Nanobody design against an aldehyde-activating protein

The target is an aldehyde-activating protein from Pseudomonadota, possibly just one domain of it: MNVTGGCLCKAVRFEIAAAPITARTCWCRLCQYVGAGSATVNVVFPKSAAKVTGSSAVYRCIADSGAHMNRSFCATCGTHLFSEAEERPHLLIVRAGTLDDPEIGKPEMTIWTKTAPSWACFDPALPQHEGPAPPAK

The starting nanobody, numbered sequentially along its chain: EVQLQASGGGLVQPGGSLRLSCAASGINISRGIMSWYRQAPGKQREVVATIYNTGFIAYQDSVEGRFTISRDMAKNTVYLQMNSLKPEDTAVYFCNADDPKDDFGLYWGQGTQVTVSS

The two are predicted to dock like this:
Amino acid sequence: MNVTGGCLCKAVRFEIAAAPITARTCWCRLCQYVGAGSATVNVVFPKSAAKVTGSSAVYRCIADSGAHMNRSFCATCGTHLFSEAEERPHLLIVRAGTLDDPEIGKPEMTIWTKTAPSWACFDPALPQHEGPAPPAK
Amino acid sequence: EVQLQASGGGLVQPGGSLRLSCAASGINISRGIMSWYRQAPGKQREVVATIYNTGFIAYQDSVEGRFTISRDMAKNTVYLQMNSLKPEDTAVYFCNADDPKDDFGLYWGQGTQVTVSS
């Protein structure tokens, strides 16, 4: 499977030679800053399957989970593209909105619903979690 | 509790082979992303090989063709077959497990020393 995408102005492009591992809609406050009043849909891929062309800017921060996150975005057009936890260098998280085919990013669950605003709408067919995703049984 | 027990390290001559084992308990390796990392003296820990829960396998460029990661689901064990060993492969090797659907599902084993010298 070959997944493609990039930023709005196309200065940063990517190809990923793997299917997504998982995808989630996240309503944590940090994701709301990225989502411009909404959640983000975060699609997880094997890092080694990804080839990125062009240079992105990086914002380093600590996620609510305590992870050391590198959040990549296009300095030219502002599109937020990736995040990577330093603790999980084998994973690349891609914002579903950067996918050329956004259907690839269909989320499997909604997380951090506790911090969603009262007007947020959630897909009722998907599992919902007030905080981070719990261990599978 | 999750435990990862790495073993199989040792002293070997250049060109030799070793097989590392990582026995897991408290986690089903078929759901996890299993990796081998290594850390040489004075260097940062680096990923060497990963087998994803989807079956996708990735290697660091410097070991591709020489190292093979595999898993035995019945024994809940991950292996790293290391062939054509070089002095630059000298490091402590660590097993890592990651449940990518669990935000707190990242686990480390204790290291096993591999030394490649004549």
């Amino acid at each position: 499977m070959n997944v493609t995408g990039g930023c709005l102005c196309k200065a940063v492009r990517f190809e990923i030679a793997a299917a997504p591992i998982t995808a989630r809609t996240c309503w944590c406050r940090l994701c709301q800053y990225v989502g411009a009043g909404s959640a983000t849909v975060n699609v997880v891929f094997p890092k080694s399957a990804a080839k990125v062309t062009g240079s992105s800017a990086v914002y380093r921060c600590i996620a609510d989970s305590g992870a050391h996150m590198n959040r990549s975005f296009c300095a030219t057009c502002g599109t937020h593209l990736f995040s990577e936890a330093e603790e999980r260098p084998h994973l690349l998280i891609v914002r579903a909105g950067t996918l050329d085919d956004p259907e690839i990013g269909k989320p499997e669950m909604t997380i951090w619903t506790k911090t969603a605003p009262s007007w947020a709408c959630f897909d009722p067919a998907l599992p919902q979690h007030e905080g981070p995703a719990p261990p599978a049984k | 509790e999750v435990q990862l027990q790495a073993s199989g390290g040792g002293l070997v001559q250049p060109g030799g082979s070793l097989r590392l084992s990582c026995a897991a308990s408290g986690i089903n390796i078929s759901r996890g992303i299993m990796s081998w990392y290594r850390q040489a003296p004075g260097k940062q820990r680096e990923v060497v090989a990963t087998i994803y829960n989807t079956g996708f396998i990735a290697y660091q460029d410097s070991v591709e063709g020489r190292f093979t990661i595999s898993r035995d689901m019945a024994k809940n064990t991950v292996y790293l077959q290391m062939n054509s060993l070089k002095p630059e492969d000298t490091a402590v090797y660590f097993c890592n497990a990651d449940d990518p659907k669990d935000d707190f599902g990242l686990y480390w084993g204790q290291g096993t020393q591999v030394t490649v010298s004549s």

All structures and outcomes here are computed rather than measured, so real binding may differ.

What happens with phenylalanine in place of Pro100 and tyrosine in place of Phe104, CDR3 residues that touch the target's Ile21 and Pro132, respectively? The pair is predicted to improve binding and becomes the current lead. Phe100 covers the target's Ile21 and Thr22, its backbone hydrogen-bonding to Arg24, while Tyr104 meets Ser65. The broader ring at 100 may help, though neither change is tested alone.

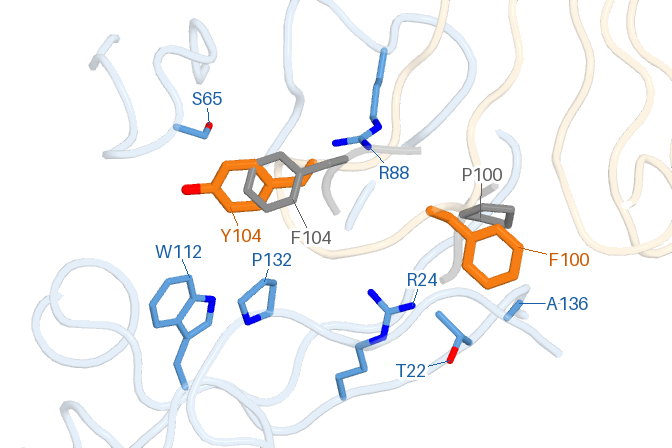
Phe100 and Tyr104 near the target's Thr22, Arg24 and Ser65, with old side chains gray, new ones orange and target residues blue. Dashes in these pictures mark polar contacts in a single prediction; the description keeps to bonds found in a majority of the models.

How does a candidate fare with phenylalanine in place of Tyr52 in CDR2, plus serine for Asn96, asparagine for Asp98 and leucine for Phe100 in CDR3? On the target, Tyr52 touches Ile21, Pro46 and His90, Asn96 grazes His90, Asp98 bonds to Arg88 and His90, and Phe100 covers Ile21 and Thr22. It scores far below the current lead. The model cannot place it reliably, perhaps because Tyr52's hydroxyl and Asp98's charge disappear together.

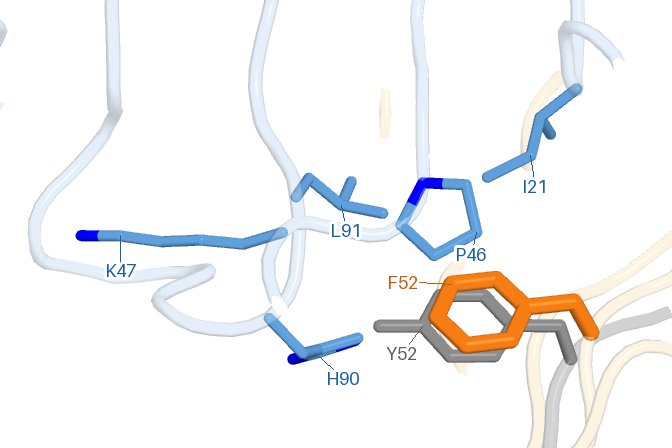
Phenylalanine in place of Tyr52, with the target's Ile21, Pro46 and His90.

What about isoleucine in place of Arg31 in CDR1 and glycine in place of Asp102 in CDR3, whose contacts include hydrogen bonds to the target's Lys137 and Arg88, respectively? Predicted binding is about the same, and the current lead stays. Ile31 still touches the target's Ala136 and Lys137, but both bonds vanish, suggesting they are dispensable or offset by Phe100's shifted contacts.

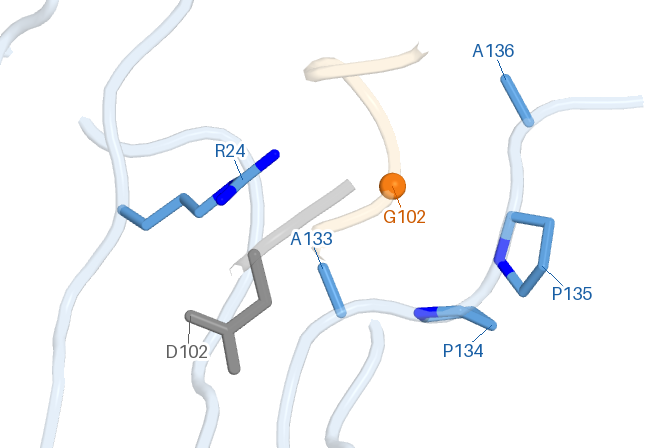
Glycine in place of Asp102 near the target's Arg24 and Pro135, with the old binder laid onto the new pose.

What follows from aspartate in place of Asn28 and valine for Ile33 in CDR1, tyrosine for Phe56 in CDR2, and proline for Asp103 in CDR3? Asn28 has no steady partner, Ile33 touches the target's His90, Phe56 its Ala18, Pro46 and Ala49, and Asp103 its Ser65. This candidate is expected to be a stronger binder and becomes the current lead. Val33 and Tyr56 keep those contacts, Asp28 brushes the target's Lys137, and Pro103 meets Pro132. The binder's Asn53 gains a hydrogen bond to the target's Ile21 backbone. Proline may steady the loop, but credit cannot be divided.

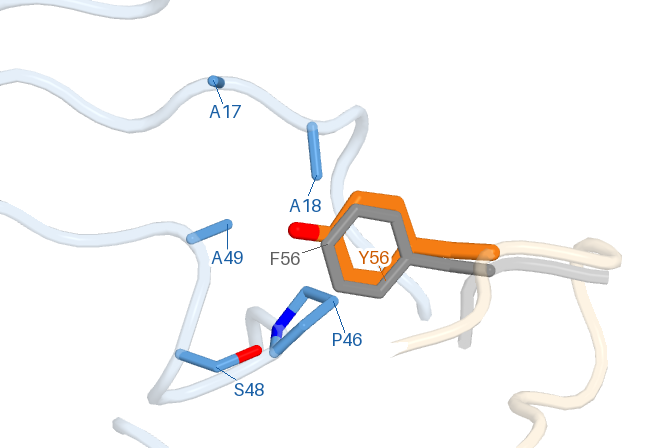
Tyrosine in place of Phe56, with the target's Ala18, Pro46 and Ala49.

What is the effect of tyrosine in place of Asp28 in CDR1 and asparagine in place of Gly105 in CDR3, which only skim the target's Lys137 and Arg88, respectively? The modelled interaction gets much weaker. Neither new residue finds a steady partner. The contacts explain little, though the loop may need glycine's flexibility.

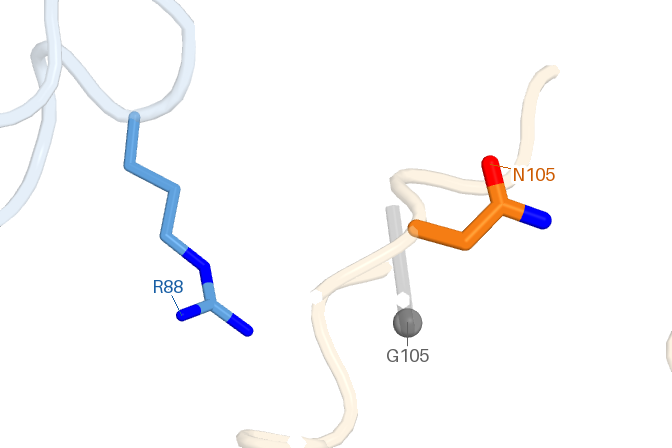
Asparagine in place of Gly105, with the target's Arg88.

Now take asparagine in place of Thr50 and glutamine for Tyr52 in CDR2, with tyrosine for Phe100 and glutamate for Lys101 in CDR3. Thr50 grazes the target's His90, Tyr52 and Phe100 share its Ile21, and Lys101 pairs with its Glu108. What results? The candidate is far less likely to bind, by the model, and has no dependable placement. Losing Tyr52's ring or facing Glu108 with another negative charge could each contribute.

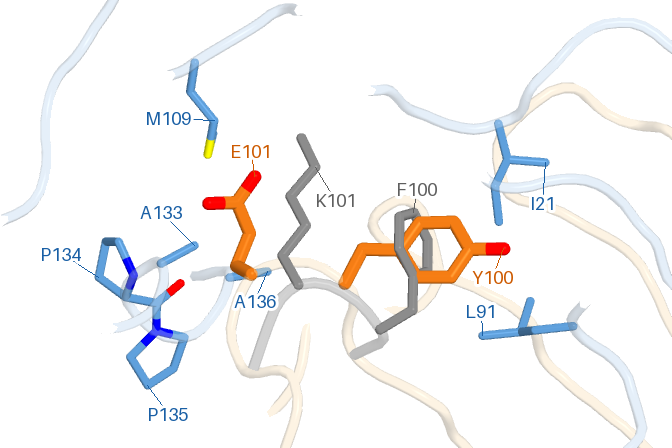
Tyr100 and Glu101 laid onto the earlier design's pose, near the target's Ile21, Leu91 and Met109.

What does asparagine in place of Lys101 do alone, given that this CDR3 lysine forms a salt bridge with the target's Glu108 and a backbone hydrogen bond to Arg24? It is predicted to improve binding and joins the current lead. Asn101 hydrogen-bonds to the target's Arg24 and rests against Ala133. A short, neutral amide probably suits the neighboring arginine better than another positive charge.

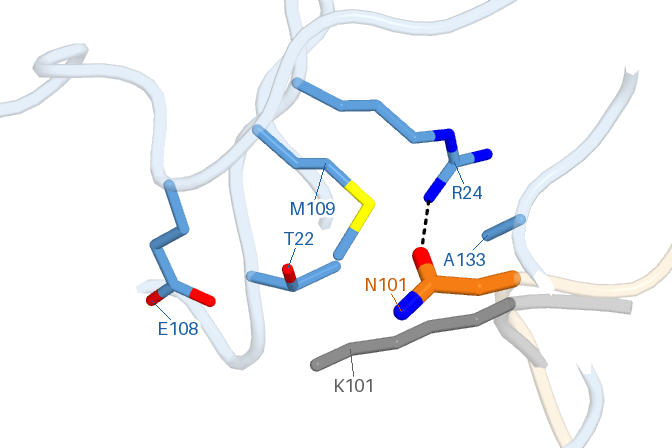
Asparagine in place of Lys101, with the target's Arg24, Glu108 and Ala133.

How about isoleucine in place of Tyr56, the CDR2 ring lying across the target's Ala18, Pro46 and Ala49? This candidate is expected to be a much weaker binder. Ile56 misses Ala49, and the binder's Asn53 and Thr54 lose hold of the target's Ile21. A flat ring apparently spans this patch better than a branched chain and may support the surrounding loop.

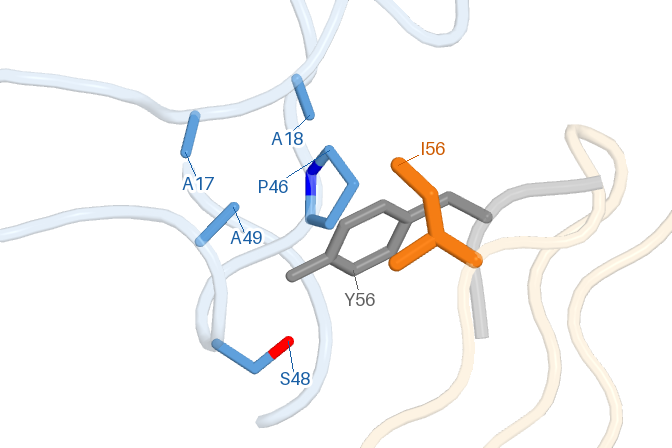
Isoleucine in place of Tyr56, with the target's Ala18, Pro46 and Ala49.

What comes of leucine in place of Tyr52 and glutamate in place of Thr54 in CDR2? Both old residues touch the target's Ile21, and Tyr52 also contacts Pro46 and hydrogen-bonds to the His90 backbone. The pair is predicted to impair binding severely. The nanobody shifts, Leu52 retains only Ile21, and Glu54 has no steady partner. Leucine cannot supply the hydrogen bond, and a charge probably suits the nonpolar Ile21 poorly.

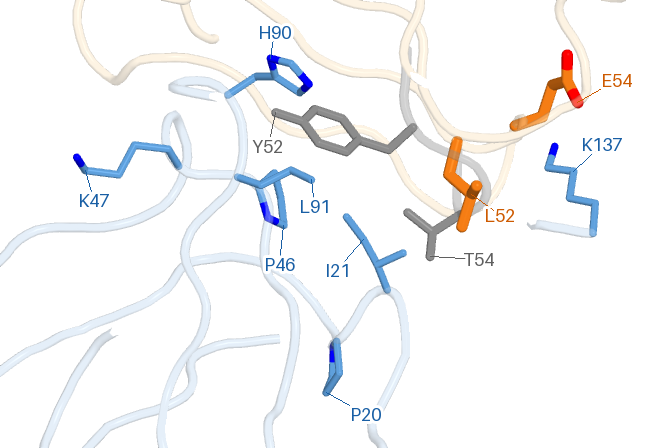
Leu52 and Glu54, with the target's Ile21, Pro46 and His90.

Where does a candidate land with glycine in place of Asn53 and asparagine for Tyr56 in CDR2, plus arginine for Phe100 and aspartate for Tyr104 in CDR3? The old residues contact the target's Ile21 backbone, Pro46 patch, Ile21 and Thr22, and Ser65, respectively. It scores far below the current lead, with no trustworthy arrangement. Trading aromatic rings for polar groups plausibly removes too much packing.

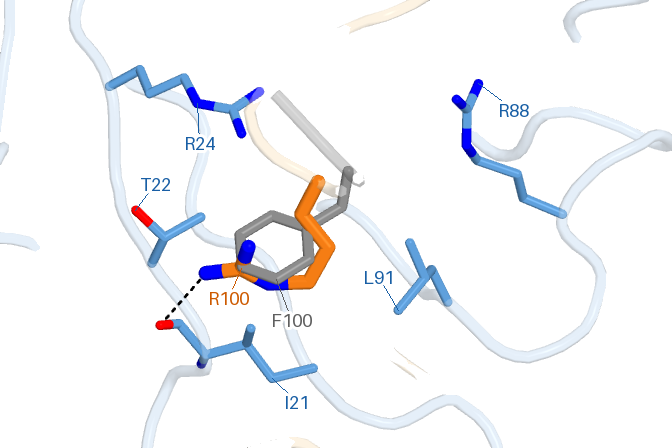
Arginine in place of Phe100, with the target's Ile21, Thr22 and Arg24.

Consider tyrosine in place of Val33 in CDR1, tryptophan for Tyr56 in CDR2, and leucine for both Asp98 and Asp99 in CDR3. On the target, Val33 touches His90, Tyr56 the Pro46 patch, Asp98 Arg88 and His90, and Asp99 Pro135 and Ala136. How does binding respond? By the model, it becomes far less likely, and the complex is uncertain. Larger rings may crowd the interface, while leucine cannot reproduce either aspartate's polar bonds.

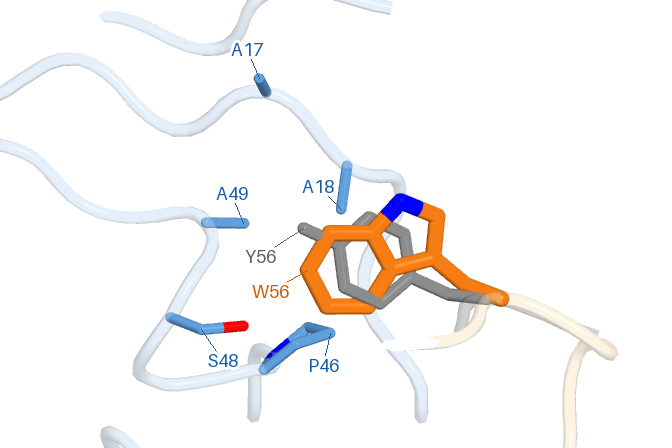
Tryptophan in place of Tyr56, laid onto the earlier design's pose, with the target's Ala18, Pro46 and Ala49.

What happens with phenylalanine in place of Asn101, the CDR3 residue hydrogen-bonded to the target's Arg24? The modelled interaction gets weaker. Phe101 touches the target's Met109 and Ala133, but this packing seemingly fails to repay the lost bond.

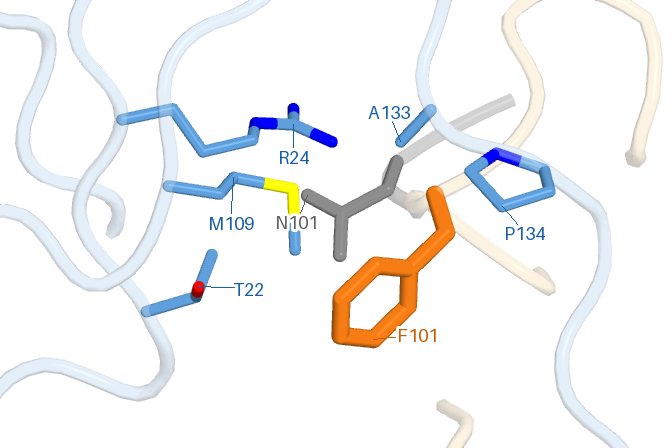
Phenylalanine in place of Asn101, with the target's Arg24, Met109 and Ala133.

What of tyrosine in place of Arg31 and isoleucine for Val33 in CDR1, aspartate for Tyr52 in CDR2, and glycine for Asp102 in CDR3? Arg31 touches the target's Ala136, Val33 and Tyr52 its His90, and Asp102 its Arg88. The candidate is expected to be a far weaker binder, and its position is unresolved. Ile33 and Gly102 were tolerated earlier, so suspicion falls mainly on losing Tyr52, though Tyr31 is not cleared.

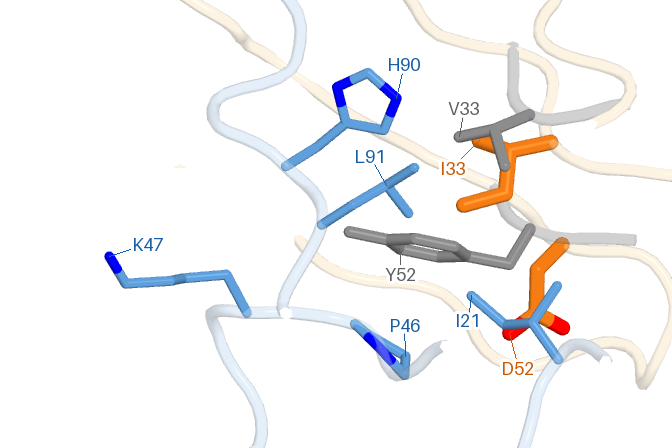
Asp52 and Ile33, with the target's Ile21, Pro46 and His90.

What does valine in place of Asp99 do in CDR3, where the aspartate touches the target's Pro135 and hydrogen-bonds to the Ala136 backbone? It is predicted to impair binding. Val99 only brushes the target's Arg24 and Ala136, and the binder's Asn101 and Asp102 lose their hydrogen bonds. The aspartate may help position the whole loop.

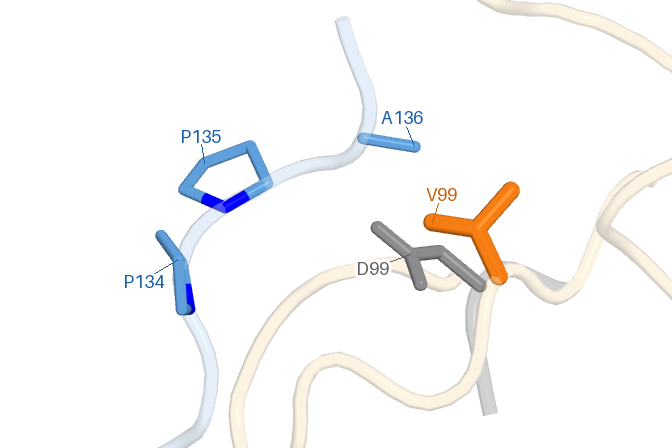
Valine in place of Asp99, with the target's Pro134, Pro135 and Ala136.

How does tyrosine in place of Pro103 fare, given that this CDR3 proline rests on the target's Pro132? It scores below the current lead. Tyr103 reaches the target's Ala63, Ser65, Met69 and Arg71, yet the binder's Asn101 loses its bond to Arg24. Loop shape may matter more than added contact.

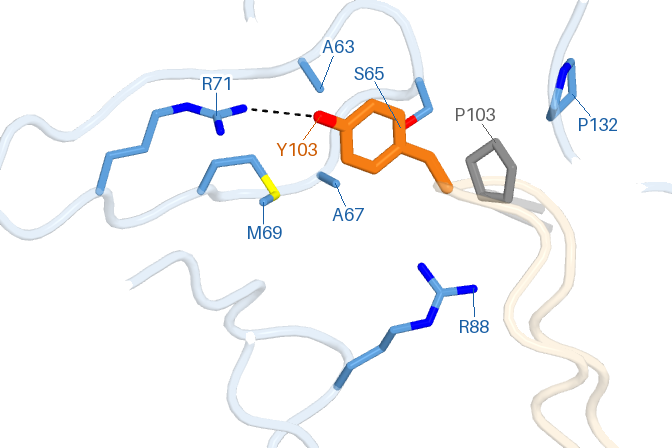
Tyrosine in place of Pro103, with the target's Ser65, Met69, Arg71 and Pro132.

What follows from glutamate in place of Asp99 and phenylalanine in place of Tyr104, CDR3 residues contacting the target's Pro135 and Ala136, and its Ser65, respectively? The modelled interaction gets much weaker. Glu99 keeps only Pro135, Phe104 leaves Ser65, and the binder's Asn101 loses its bond to the target's Arg24. The charge at 99 is preserved, so side-chain length or the missing hydroxyl at 104 may matter.

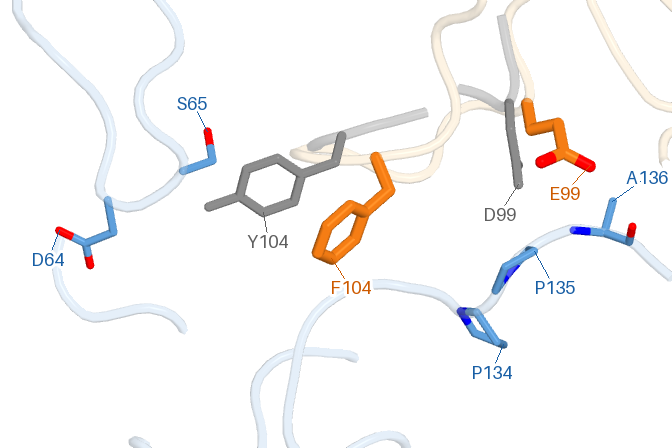
Glu99 and Phe104, with the target's Ser65, Pro135 and Ala136.

And methionine in place of Asp99 with isoleucine in place of Tyr104, altering those same contacts with the target's Pro135, Ala136 and Ser65? This candidate is expected to be a weaker binder. Met99 touches Ala136 without hydrogen-bonding, and Ile104 has no steady partner. Nonpolar chains appear to substitute poorly, though their effects cannot be separated.

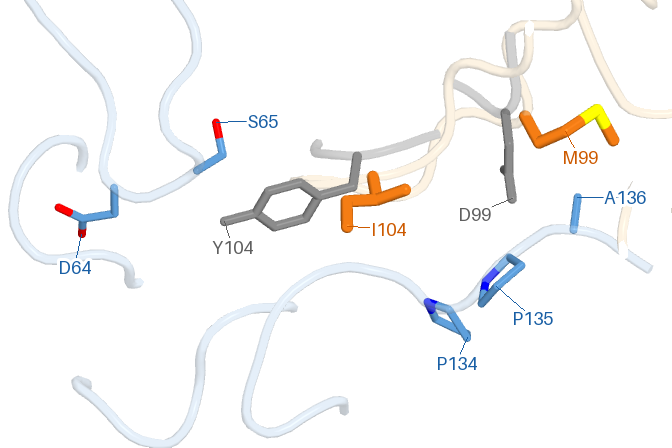
Met99 and Ile104, with the target's Ser65, Pro135 and Ala136.

The best design overall is the lead that gained Asn101, also carrying Asp28, Val33, Tyr56, Phe100, Pro103 and Tyr104. It is predicted to bind far better than the start, with a confidently modelled interface: EVQLQASGGGLVQPGGSLRLSCAASGIDISRGVMSWYRQAPGKQREVVATIYNTGYIAYQDSVEGRFTISRDMAKNTVYLQMNSLKPEDTAVYFCNADDFNDPYGLYWGQGTQVTVSS

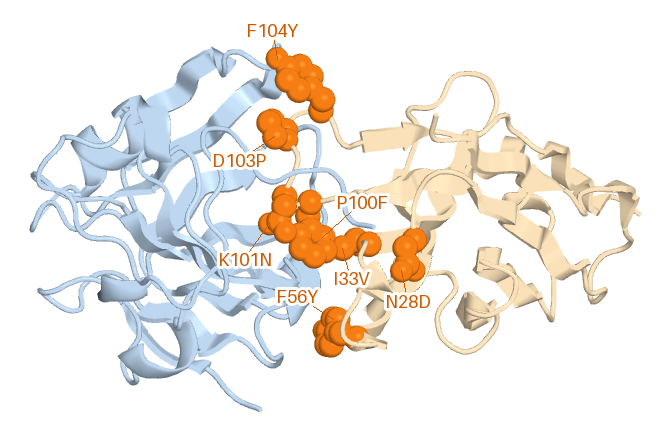
The final complex, target pale blue and binder pale orange, with side chains that differ from the start as orange spheres.

The predictions favor aromatic rings on the target's nonpolar patches: the binder's Tyr52 against Ile21, Pro46 and His90, Tyr56 across Ala18, Pro46 and Ala49, and Phe100 over Ile21 and Thr22. They also favor short polar side chains in CDR3, with Asp98 facing the target's Arg88 and His90, Asp99 its Ala136 backbone, and Asn101 its Arg24, alongside proline at 103 and tyrosine at 104. Single changes support the choices at 56, 99, 101 and 103, while the others rest on contacts and combined changes. The predictions argue against replacing Tyr52, dropping the ring at 56, or trading CDR3's hydrogen bonds for extra bulk.